The target was a DUF4252 domain-containing protein from Flammeovirga.

Target sequence: MKSKLFYAIALMCSLLLFNLSAQSQTKKEKKATLKQLKTKAVKDAKKQAKSLSKQGYTEIPGDLPMAMQLENSYYAKLAQDDMGNPKFFVVFQESKGESFAAAKQSAYQLCLNELATQIGSEIIGRIKTNLSNSESLNDSGSVNEVIGSYQNNVSARLGRTTPIMLLKKVDGGMTFISMSVKYPISEAERIVKDDLRKELAKKSDLQQDEIDGLLDIR

Starting nanobody, numbered sequentially along the chain: DVQLVESGGGLVQPGGSLRLSCAASGDSFIPVTMGWYRQAPGKQRELVATISLYGITNYADSVKGRFTISRDNAKNTVYLQMNSLRPEDTAVYYCNALIAPILGPTQYYWGQGTLVTVSS

Co-folded model of the target and the binder:
């Protein structure tokens, strides 16, 4: 008994040490990848900032230098959770207007429209797939109308979105704006689910568990 | 403008090996997710393997244990090491990448495909 127990303990300790070593190597590889990506982001951002400056773009006075804004936009695009899923929707738009305020508002509205499009395809589209797979649900006609109406209006729900990149160029009496906006995917998911849960409860005959099943997107 | 170019396809006998490569070229971009798909004659294109930015891999069941995906972030290149090849692995293999340019939208790109034939 004592020698068999000793071998069993030694085997378990060896397996534990192997697992800890493998986990440490994975962490080291992720850290090396992050350093490599940061180095590339800095290099690419400096190169792109030179190109934009030659085109006549500048940052807004008091904002971060152009290269740093470009880096931050890149970092937002590359941000991933522990499962490798993107953390943010990141959209990029250009616009022009007769004034800075007009051009900025136009670019911002284009960004919101594109965010709504991405939310429509990446979040609401998965809810529609759940509905299609649940053909036995009562009141599917009302459910389709609620989801469709919400999708047409989701951009109004996004408010308080701040640009992560905002550059301007003035040429020939026109102001040109180059803008990037990021939006947390988890926040967009929360807003969509909360809003649709309320609307489906009010405007359909679905039970709460049916609604929760429909909104369970992986 | 980003382009994906595959290489390494060819004719090989059953039980043999091939290594596919796919290089992304262009200005100021980072490949986020890279992968391989294949399409056999008369069949739909199917996933073979993917690799995330940080090296998280996913494989189709039909290739697990035989194929290994890897990437070289410095070269923007993804590799598929194919071992113990079978006739049913015969297909055109396509590189696919989700690419984040410094400016503009993050979107998927496809390569032209490279033919792998496994035959006696």
């Amino acid at each position: 008994m004592k020698s068999k127990l000793f071998y069993a303990i030694a085997l378990m300790c060896s397996l534990l040490l192997f697992n800890l070593s493998a986990q440490s190597q994975t962490k080291k590889e992720k850290k090396a990848t992050l350093k490599q990506l940061k180095t590339k982001a800095v290099k690419d951002a400096k190169k792109q900032a030179k190109s934009l400056s030659k085109q006549g773009y500048t940052e807004i006075p008091g904002d971060l230098p152009m290269a740093m804004q470009l880096e931050n936009s890149y970092y937002a695009k590359l941000a991933q959770d522990d499962m490798g899923n993107p953390k943010f929707f990141v959209v990029f738009q250009e616009s022009k207007g007769e004034s800075f305020a007009a051009a900025k508002q136009s670019a911002y509205q284009l960004c919101l429209n594109e965010l709504a499009t991405q939310i429509g395809s990446e979040i609401i589209g998965r809810i529609k797939t759940n509905l299609s797979n649940s053909e036995s649900l009562n009141d599917s006609g009302s459910v389709n109308e609620v989801i469709g109406s919400y999708q047409n209006n989701v951009s109004a729900r996004l408010g308080r979105t701040t640009p992560i990149m905002l550059l301007k160029k003035v040429d020939g009496g026109m102001t040109f704006i180059s803008m990037s906006v990021k939006y947390p995917i988890s926040e967009a998911e929360r807003i969509v689910k909360d809003d649709l849960r309320k609307e489906l409860a009010k405007k359909s005959d679905l039970q709460q568990d049916e609604i929760d099943g429909l909104l369970d997107i992986r | 403008d980003v382009q994906l170019v595959e290489s390494g396809g060819g004719l090989v006998q059953p039980g043999g090996s091939l290594r596919l490569s796919c290089a992304a070229s262009g200005d100021s971009f980072i490949p986020v997710t890279m992968g391989w798909y294949r399409q056999a004659p008369g069949k739909q294109r199917e996933l073979v393997a993917t690799i995330s930015l940080y090296g998280i891999t996913n494989y189709a069941d039909s290739v697990k244990g035989r194929f290994t995906i890897s990437r070289d972030n410095a070269k923007n290149t993804v590799y598929l090491q194919m071992n113990s090849l079978r006739p049913e692995d015969t297909a055109v293999y396509y590189c696919n990448a989700l690419i984040a340019p410094i400016l503009g939208p993050t979107q998927y790109y496809w390569g032209q495909g490279t033919l792998v034939t496994v035959s006696s």

All structures, and all judgements of whether a change raised, lowered or preserved binding, were computed rather than measured.

## Candidate 1: positions 29 and 100

Leucine in place of Phe29 in CDR1, together with threonine in place of Ala100 in CDR3, was predicted to weaken binding. Position 29 kept its backbone hydrogen bond to target Tyr74 but lost that to Lys40. Thr100 still lay against target Lys77 and added a hydrogen bond to it, while binder Ile102 gained contact with target Asp44. The loss may have outweighed these gains, but neither replacement could be blamed alone. The starting design remained the reference, the best design so far.

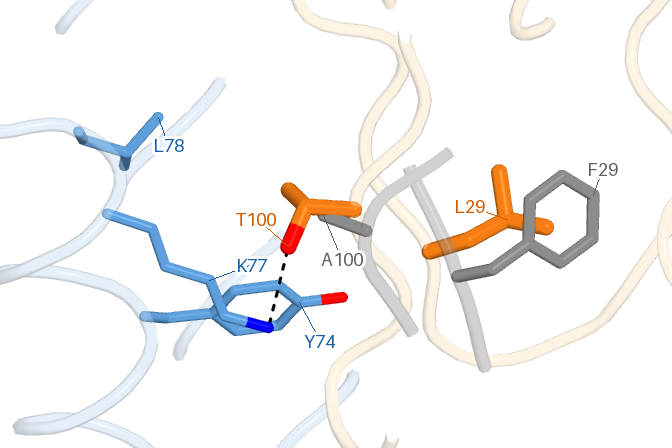
Leucine in place of Phe29 and threonine in place of Ala100, with old side chains gray, new ones orange, and target Tyr74, Lys77 and Leu78 blue. These views use one predicted model apiece and draw its polar contacts as dashes; the text goes by what most predictions agree on, which may be fewer bonds.

## Candidate 2: positions 54 and 106

With leucine in place of Tyr54 in CDR2 and valine in place of Thr106 in CDR3, predicted affinity increased. The smaller Leu54 stayed against target Lys30, Thr33 and Leu34 but no longer reached Leu37 or Gln80. Val106 settled against target Lys77, which threonine had only grazed, plausibly because a methyl group suits the lysine's hydrocarbon stem better than a hydroxyl does. Binder Ile56 and Ile102 also gained contact with target Met83 and Asp44, respectively. Both replacements entered the reference.

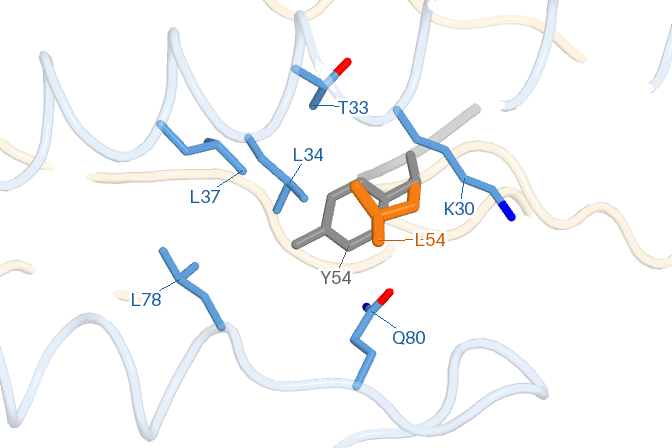
Leucine in place of Tyr54, with target Lys30, Thr33, Leu34, Leu37 and Gln80.

## Candidate 3: position 56

Valine in place of Ile56 in CDR2 left predicted affinity about the same. Either side chain rested on Met83 in a target loop, suggesting that isoleucine's extra carbon added little to this hydrophobic contact. The reference kept Ile56.

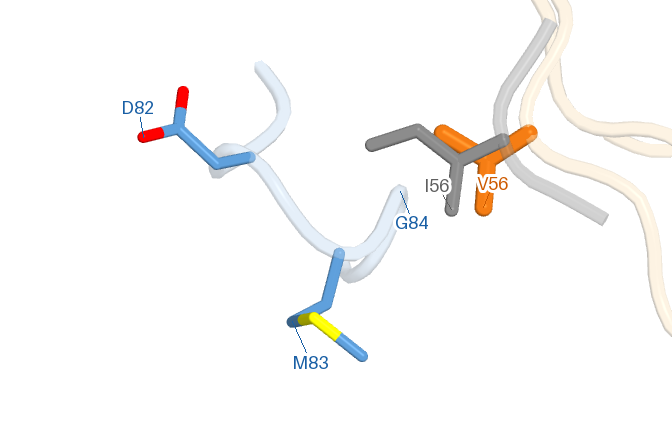
Valine in place of Ile56, beside target Asp82, Met83 and Gly84.

## Candidate 4: position 33

Asparagine in place of the binder's Thr33, in CDR1, was predicted to boost binding. Threonine had scarcely reached target Gln80, whereas asparagine formed hydrogen bonds to Gln80 and to the backbone of target Gly84. Its amide extends farther than threonine's hydroxyl and can both donate and accept, which probably let it engage this polar loop. Asn33 was carried forward.

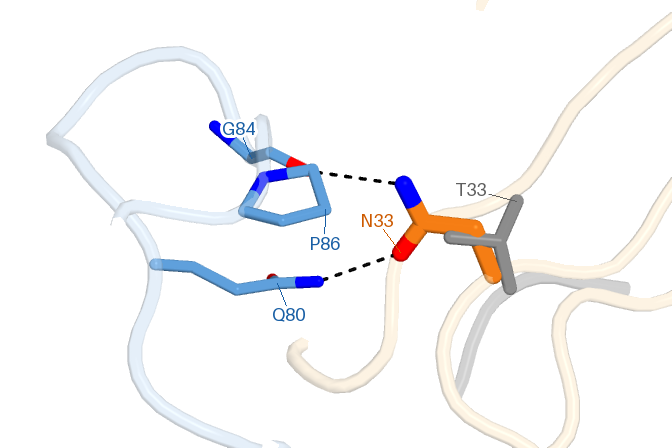
Asparagine in place of binder Thr33, near target Gln80, Gly84 and Pro86.

## Candidate 5: position 54

Tyrosine in place of Leu54, a return to the starting residue, was expected neither to help nor to hurt. The ring kept the contacts with target Lys30, Thr33 and Leu34 and regained Leu37, to no evident advantage. This hinted that the gain in candidate 2 owed more to Val106, although that replacement was never examined alone. Leu54 stayed in the reference.

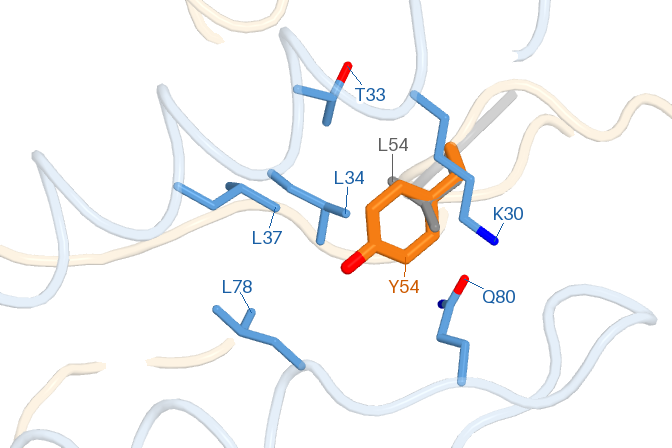
Tyrosine in place of Leu54, with target Lys30, Thr33, Leu34 and Leu37.

## Candidate 6: positions 28 and 98

Arginine in place of Ser28 in CDR1 and valine in place of Leu98 in CDR3 were together predicted to preserve binding. Arg28 kept serine's contact with target Asp44, reached Lys47 and hydrogen-bonded to Gln48. Leu98 had only brushed target Pro86, and Val98 had no consistent partner. Elsewhere, binder Pro105 gained contact with target Phe92, while binder Ser52 parted from target Gly84. The cost of ordering and desolvating a flexible arginine may have offset its new interactions, or the replacements may have cancelled. Neither was retained.

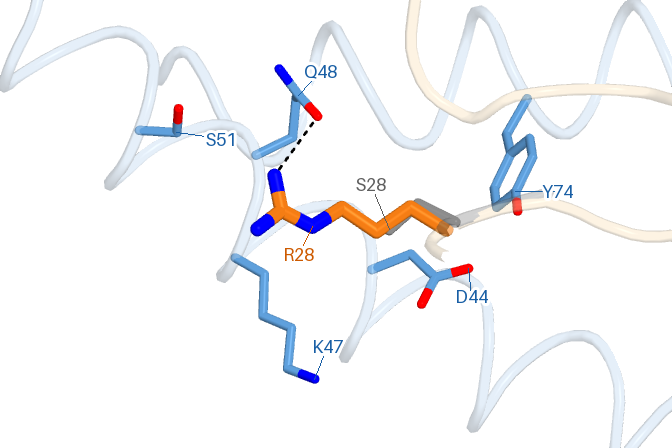
Arginine in place of Ser28, near target Asp44, Lys47 and Gln48.

## Candidate 7: position 103

Phenylalanine in place of Leu103 in CDR3 was predicted to diminish binding. Leucine had bridged Gln48, on a target helix, and the strand residues Phe92 and Met165. The ring kept Gln48 and Phe92 and touched the helical Leu52 and Leu70, but lost Met165. A branched aliphatic side chain apparently fitted this space better than a larger, flat one, and Leu103 was kept.

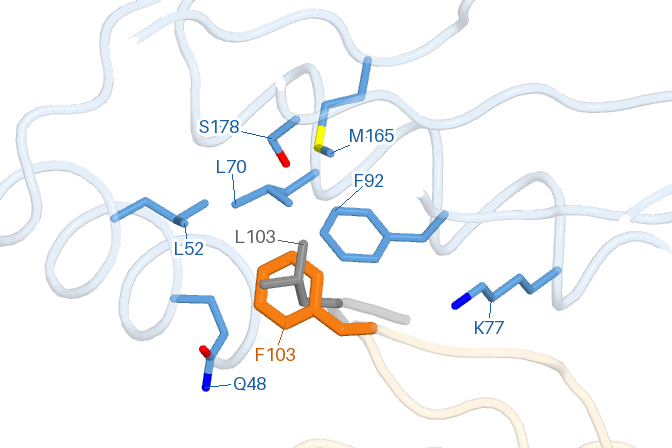
Phenylalanine in place of Leu103, among target Gln48, Leu52, Leu70, Phe92 and Met165.

## Candidate 8: position 104

With leucine in place of Gly104 in CDR3, predicted affinity decreased sharply. The glycine backbone had hydrogen-bonded to target Lys77, but the candidate could not be placed reliably on the target, so its contacts were unknown. Glycine fits tight spaces and allows backbone angles that other residues disfavor, and either property may have mattered. The reference was unchanged.

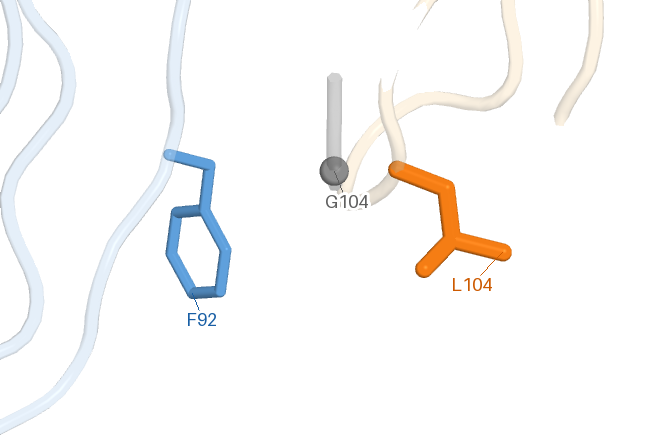
Leucine in place of Gly104, shown with target Phe92.

## Candidate 9: position 102

Leucine in place of Ile102 in CDR3 was predicted to weaken binding greatly. It retained contact with target Asp44, Gln48, Leu70 and Tyr74 and the backbone hydrogen bond to Lys77, losing only Ala45. Binder Ser28 meanwhile exchanged its contact with target Asp44 for a backbone hydrogen bond to Tyr74. Isoleucine branches nearer the backbone and may fit this helical surface more closely, but such modest changes did not explain so large an effect. Ile102 remained.

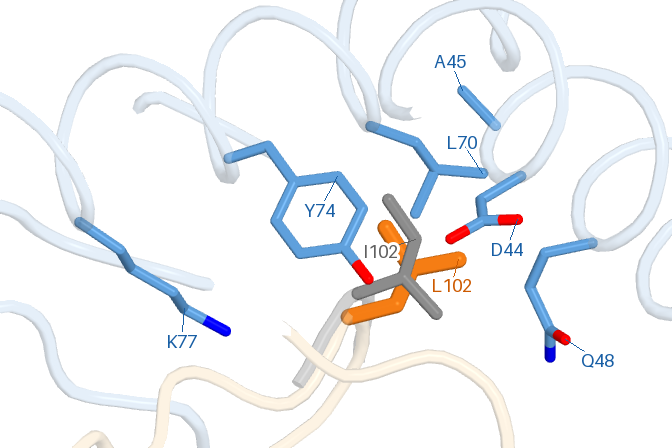
Leucine in place of Ile102, among target Asp44, Ala45, Gln48, Leu70 and Tyr74.

## Candidate 10: position 30

Valine in place of Ile30 in CDR1 made little difference to predicted affinity. It covered the same target residues, Leu37, Lys40, Tyr74 and Leu78, although the backbone hydrogen bond to Tyr74 disappeared. This largely nonpolar patch seemed to accept either branched side chain. The reference kept isoleucine.

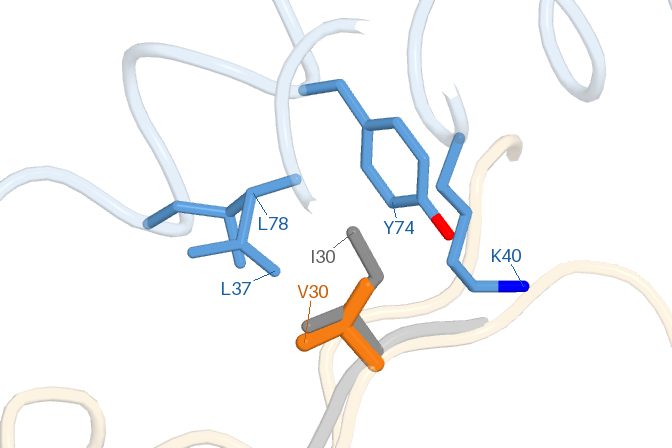
Valine in place of Ile30, with target Leu37, Lys40, Tyr74 and Leu78.

## Candidate 11: position 29

Tyrosine in place of Phe29 was expected to hurt binding. The backbone hydrogen bonds to target Lys40 and Tyr74 persisted, but binder Ser28 lost contact with target Asp44, as did binder Ser52 with target Gly84. The added hydroxyl may have shifted CDR1, though the residue's own contacts offered no explanation. The replacement was dropped.

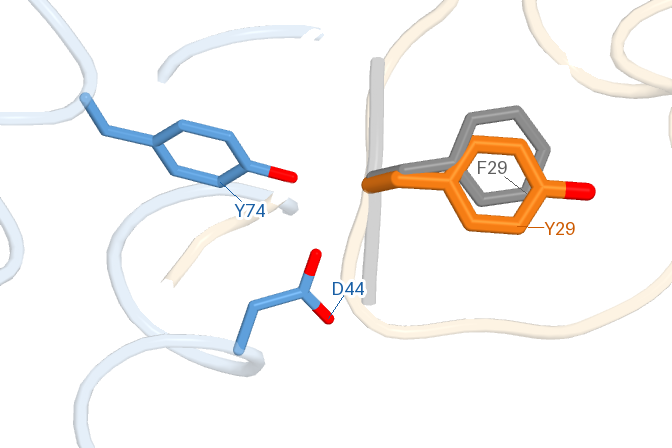
Tyrosine in place of Phe29, near target Asp44 and Tyr74.

## Candidate 12: position 102

Proline in place of Ile102 was predicted to diminish binding severely. It still met target Asp44, Gln48 and Tyr74, but lost Ala45, Leu70 and the backbone hydrogen bond to Lys77. Contacts in CDR1 changed too: Asn33 lost its hydrogen bonds to target Gln80 and Gly84, Ser28 traded target Asp44 for a backbone hydrogen bond to Lys40, and Phe29 came against target Asp44 and Gln48. Proline's short, rigid ring probably filled the site poorly and altered how the nanobody sat. The reference retained Ile102.

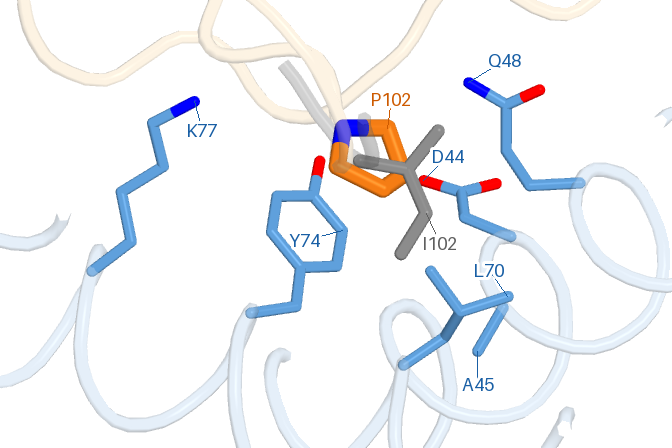
Proline in place of Ile102, among target Asp44, Ala45, Gln48, Leu70, Tyr74 and Lys77.

## Candidate 13: position 104

Lysine in place of Gly104 brought a large decrease in predicted affinity. As with leucine, no trustworthy bound arrangement emerged, leaving the fate of the backbone hydrogen bond to target Lys77 unknown. Similar results for a charged and a hydrophobic side chain suggested a constraint of space or loop shape rather than polarity. Gly104 was kept.

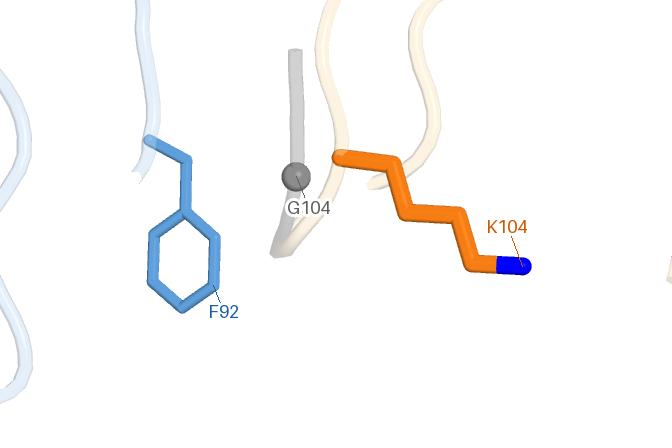
Lysine in place of Gly104, shown with target Phe92.

## Candidate 14: position 53

Glutamine in place of Leu53 in CDR2 was expected to hurt binding greatly. Leucine had nestled against target Leu37 and Leu78. Glutamine kept Leu37 and reached Gln80, but exchanged its packing against Leu78 for a hydrogen bond to that residue's backbone, and binder Ser52 lost contact with target Gly84. The new bond probably could not repay the cost of placing a polar amide on a hydrophobic patch. Leu53 stayed.

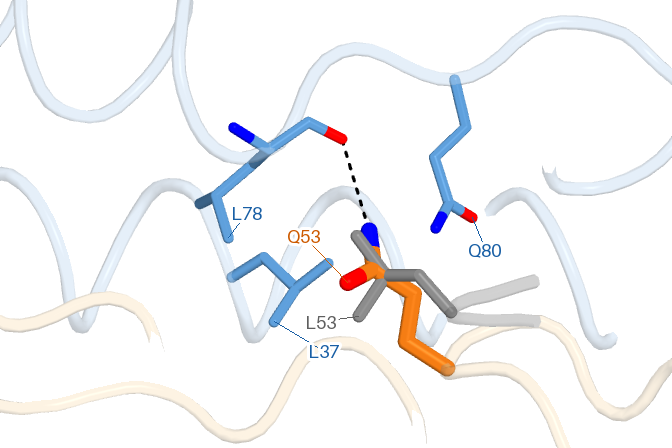
Glutamine in place of Leu53, beside target Leu37, Leu78 and Gln80.

## Candidate 15: position 105

Asparagine in place of Pro105 in CDR3 was predicted to strengthen binding. Proline had made only glancing contact with target Val90, Phe92 and Gln118. Asparagine lay against Phe92 and hydrogen-bonded to its backbone, plausibly giving the target strand a polar partner that proline's ring could not supply. Binder Ser52 again lost contact with target Gly84, which therefore seemed dispensable. Asn105 joined the reference.

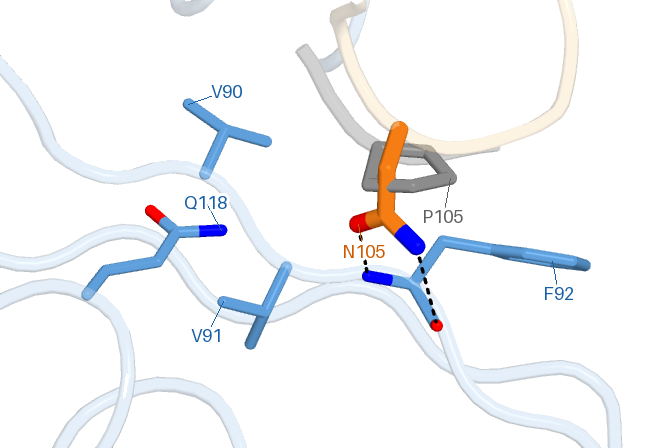
Asparagine in place of Pro105, near target Val90, Val91, Phe92 and Gln118.

## Candidate 16: position 103

With histidine in place of Leu103, predicted affinity decreased. Histidine preserved leucine's contacts with target Gln48, Leu52 and Phe92 but not Met165. Phenylalanine had lost the same contact, suggesting that rings of either polarity fitted less well against the methionine. The reference kept leucine.

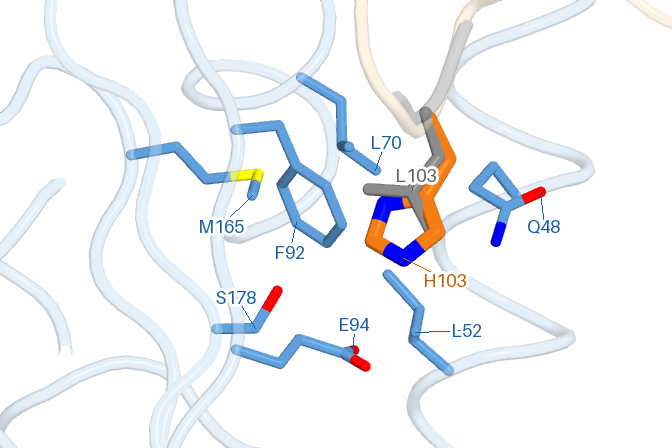
Histidine in place of Leu103, among target Gln48, Leu52, Phe92 and Met165.

## Candidate 17: position 54

Phenylalanine in place of Leu54 was predicted to leave binding essentially unchanged. In this reference leucine touched target Thr33 and Leu34, and the ring added Lys30 and Leu37. As with tyrosine, covering more of this helix brought no apparent benefit, and the replacement was not adopted.

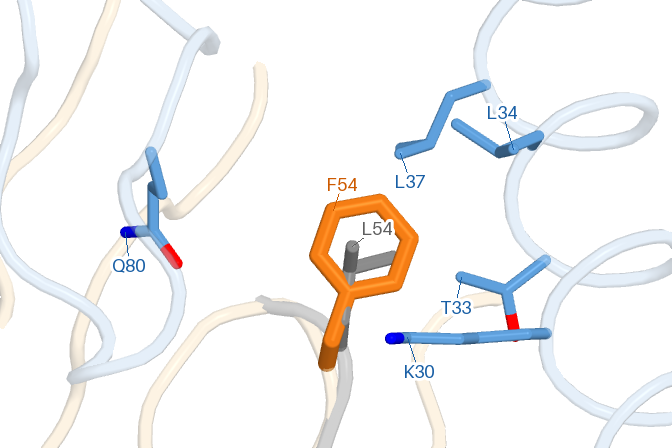
Phenylalanine in place of Leu54, with target Lys30, Thr33, Leu34 and Leu37.

## The final design and what the predictions favored

The best design overall was candidate 15, whose modelled interface was confident and whose predicted binding was far stronger than at the start. It carried asparagine in place of Thr33, leucine in place of Tyr54, asparagine in place of Pro105 and valine in place of Thr106.

Final sequence: DVQLVESGGGLVQPGGSLRLSCAASGDSFIPVNMGWYRQAPGKQRELVATISLLGITNYADSVKGRFTISRDNAKNTVYLQMNSLRPEDTAVYYCNALIAPILGNVQYYWGQGTLVTVSS

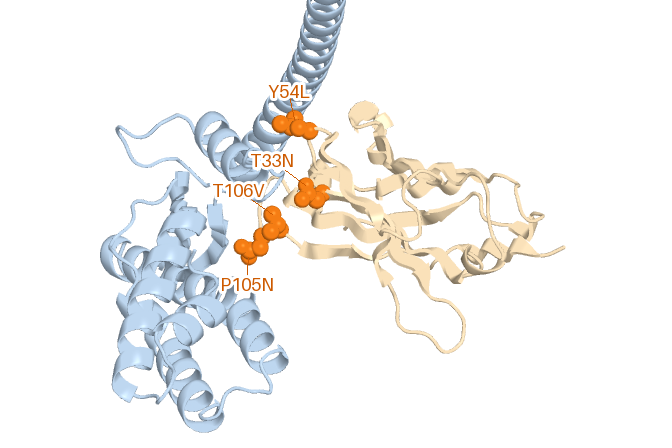
The final complex, with the target pale blue, the binder pale orange and the side chains that differ from the start as orange spheres.

The predictions favored an interface built on closely fitting aliphatic side chains. In CDR3, this meant isoleucine at 102 against target Ala45, Leu70 and Tyr74, and leucine at 103 reaching Phe92 and Met165, followed by glycine at 104 with its backbone bonded to Lys77. The target's Leu37 and Leu78 patch was best served by leucine at binder position 53 and isoleucine or valine at 30, with phenylalanine retained at 29.

Around this core, predicted gains accompanied new interactions at positions that had hardly reached the target. Asparagine was favored at 33, facing the target loop at Gln80 and Gly84, and at 105, facing the backbone of target Phe92. Valine at 106 probably helped against target Lys77. Binder position 54 accepted leucine, tyrosine or phenylalanine, and 56 accepted isoleucine or valine. The salt bridge from binder Asp27 to target Lys47 persisted, but its worth was untested.

The predictions argued most strongly against adding a side chain at 104, placing leucine or proline at 102, or introducing a polar amide at 53. They also disfavored aromatic rings at 103 and tyrosine at 29.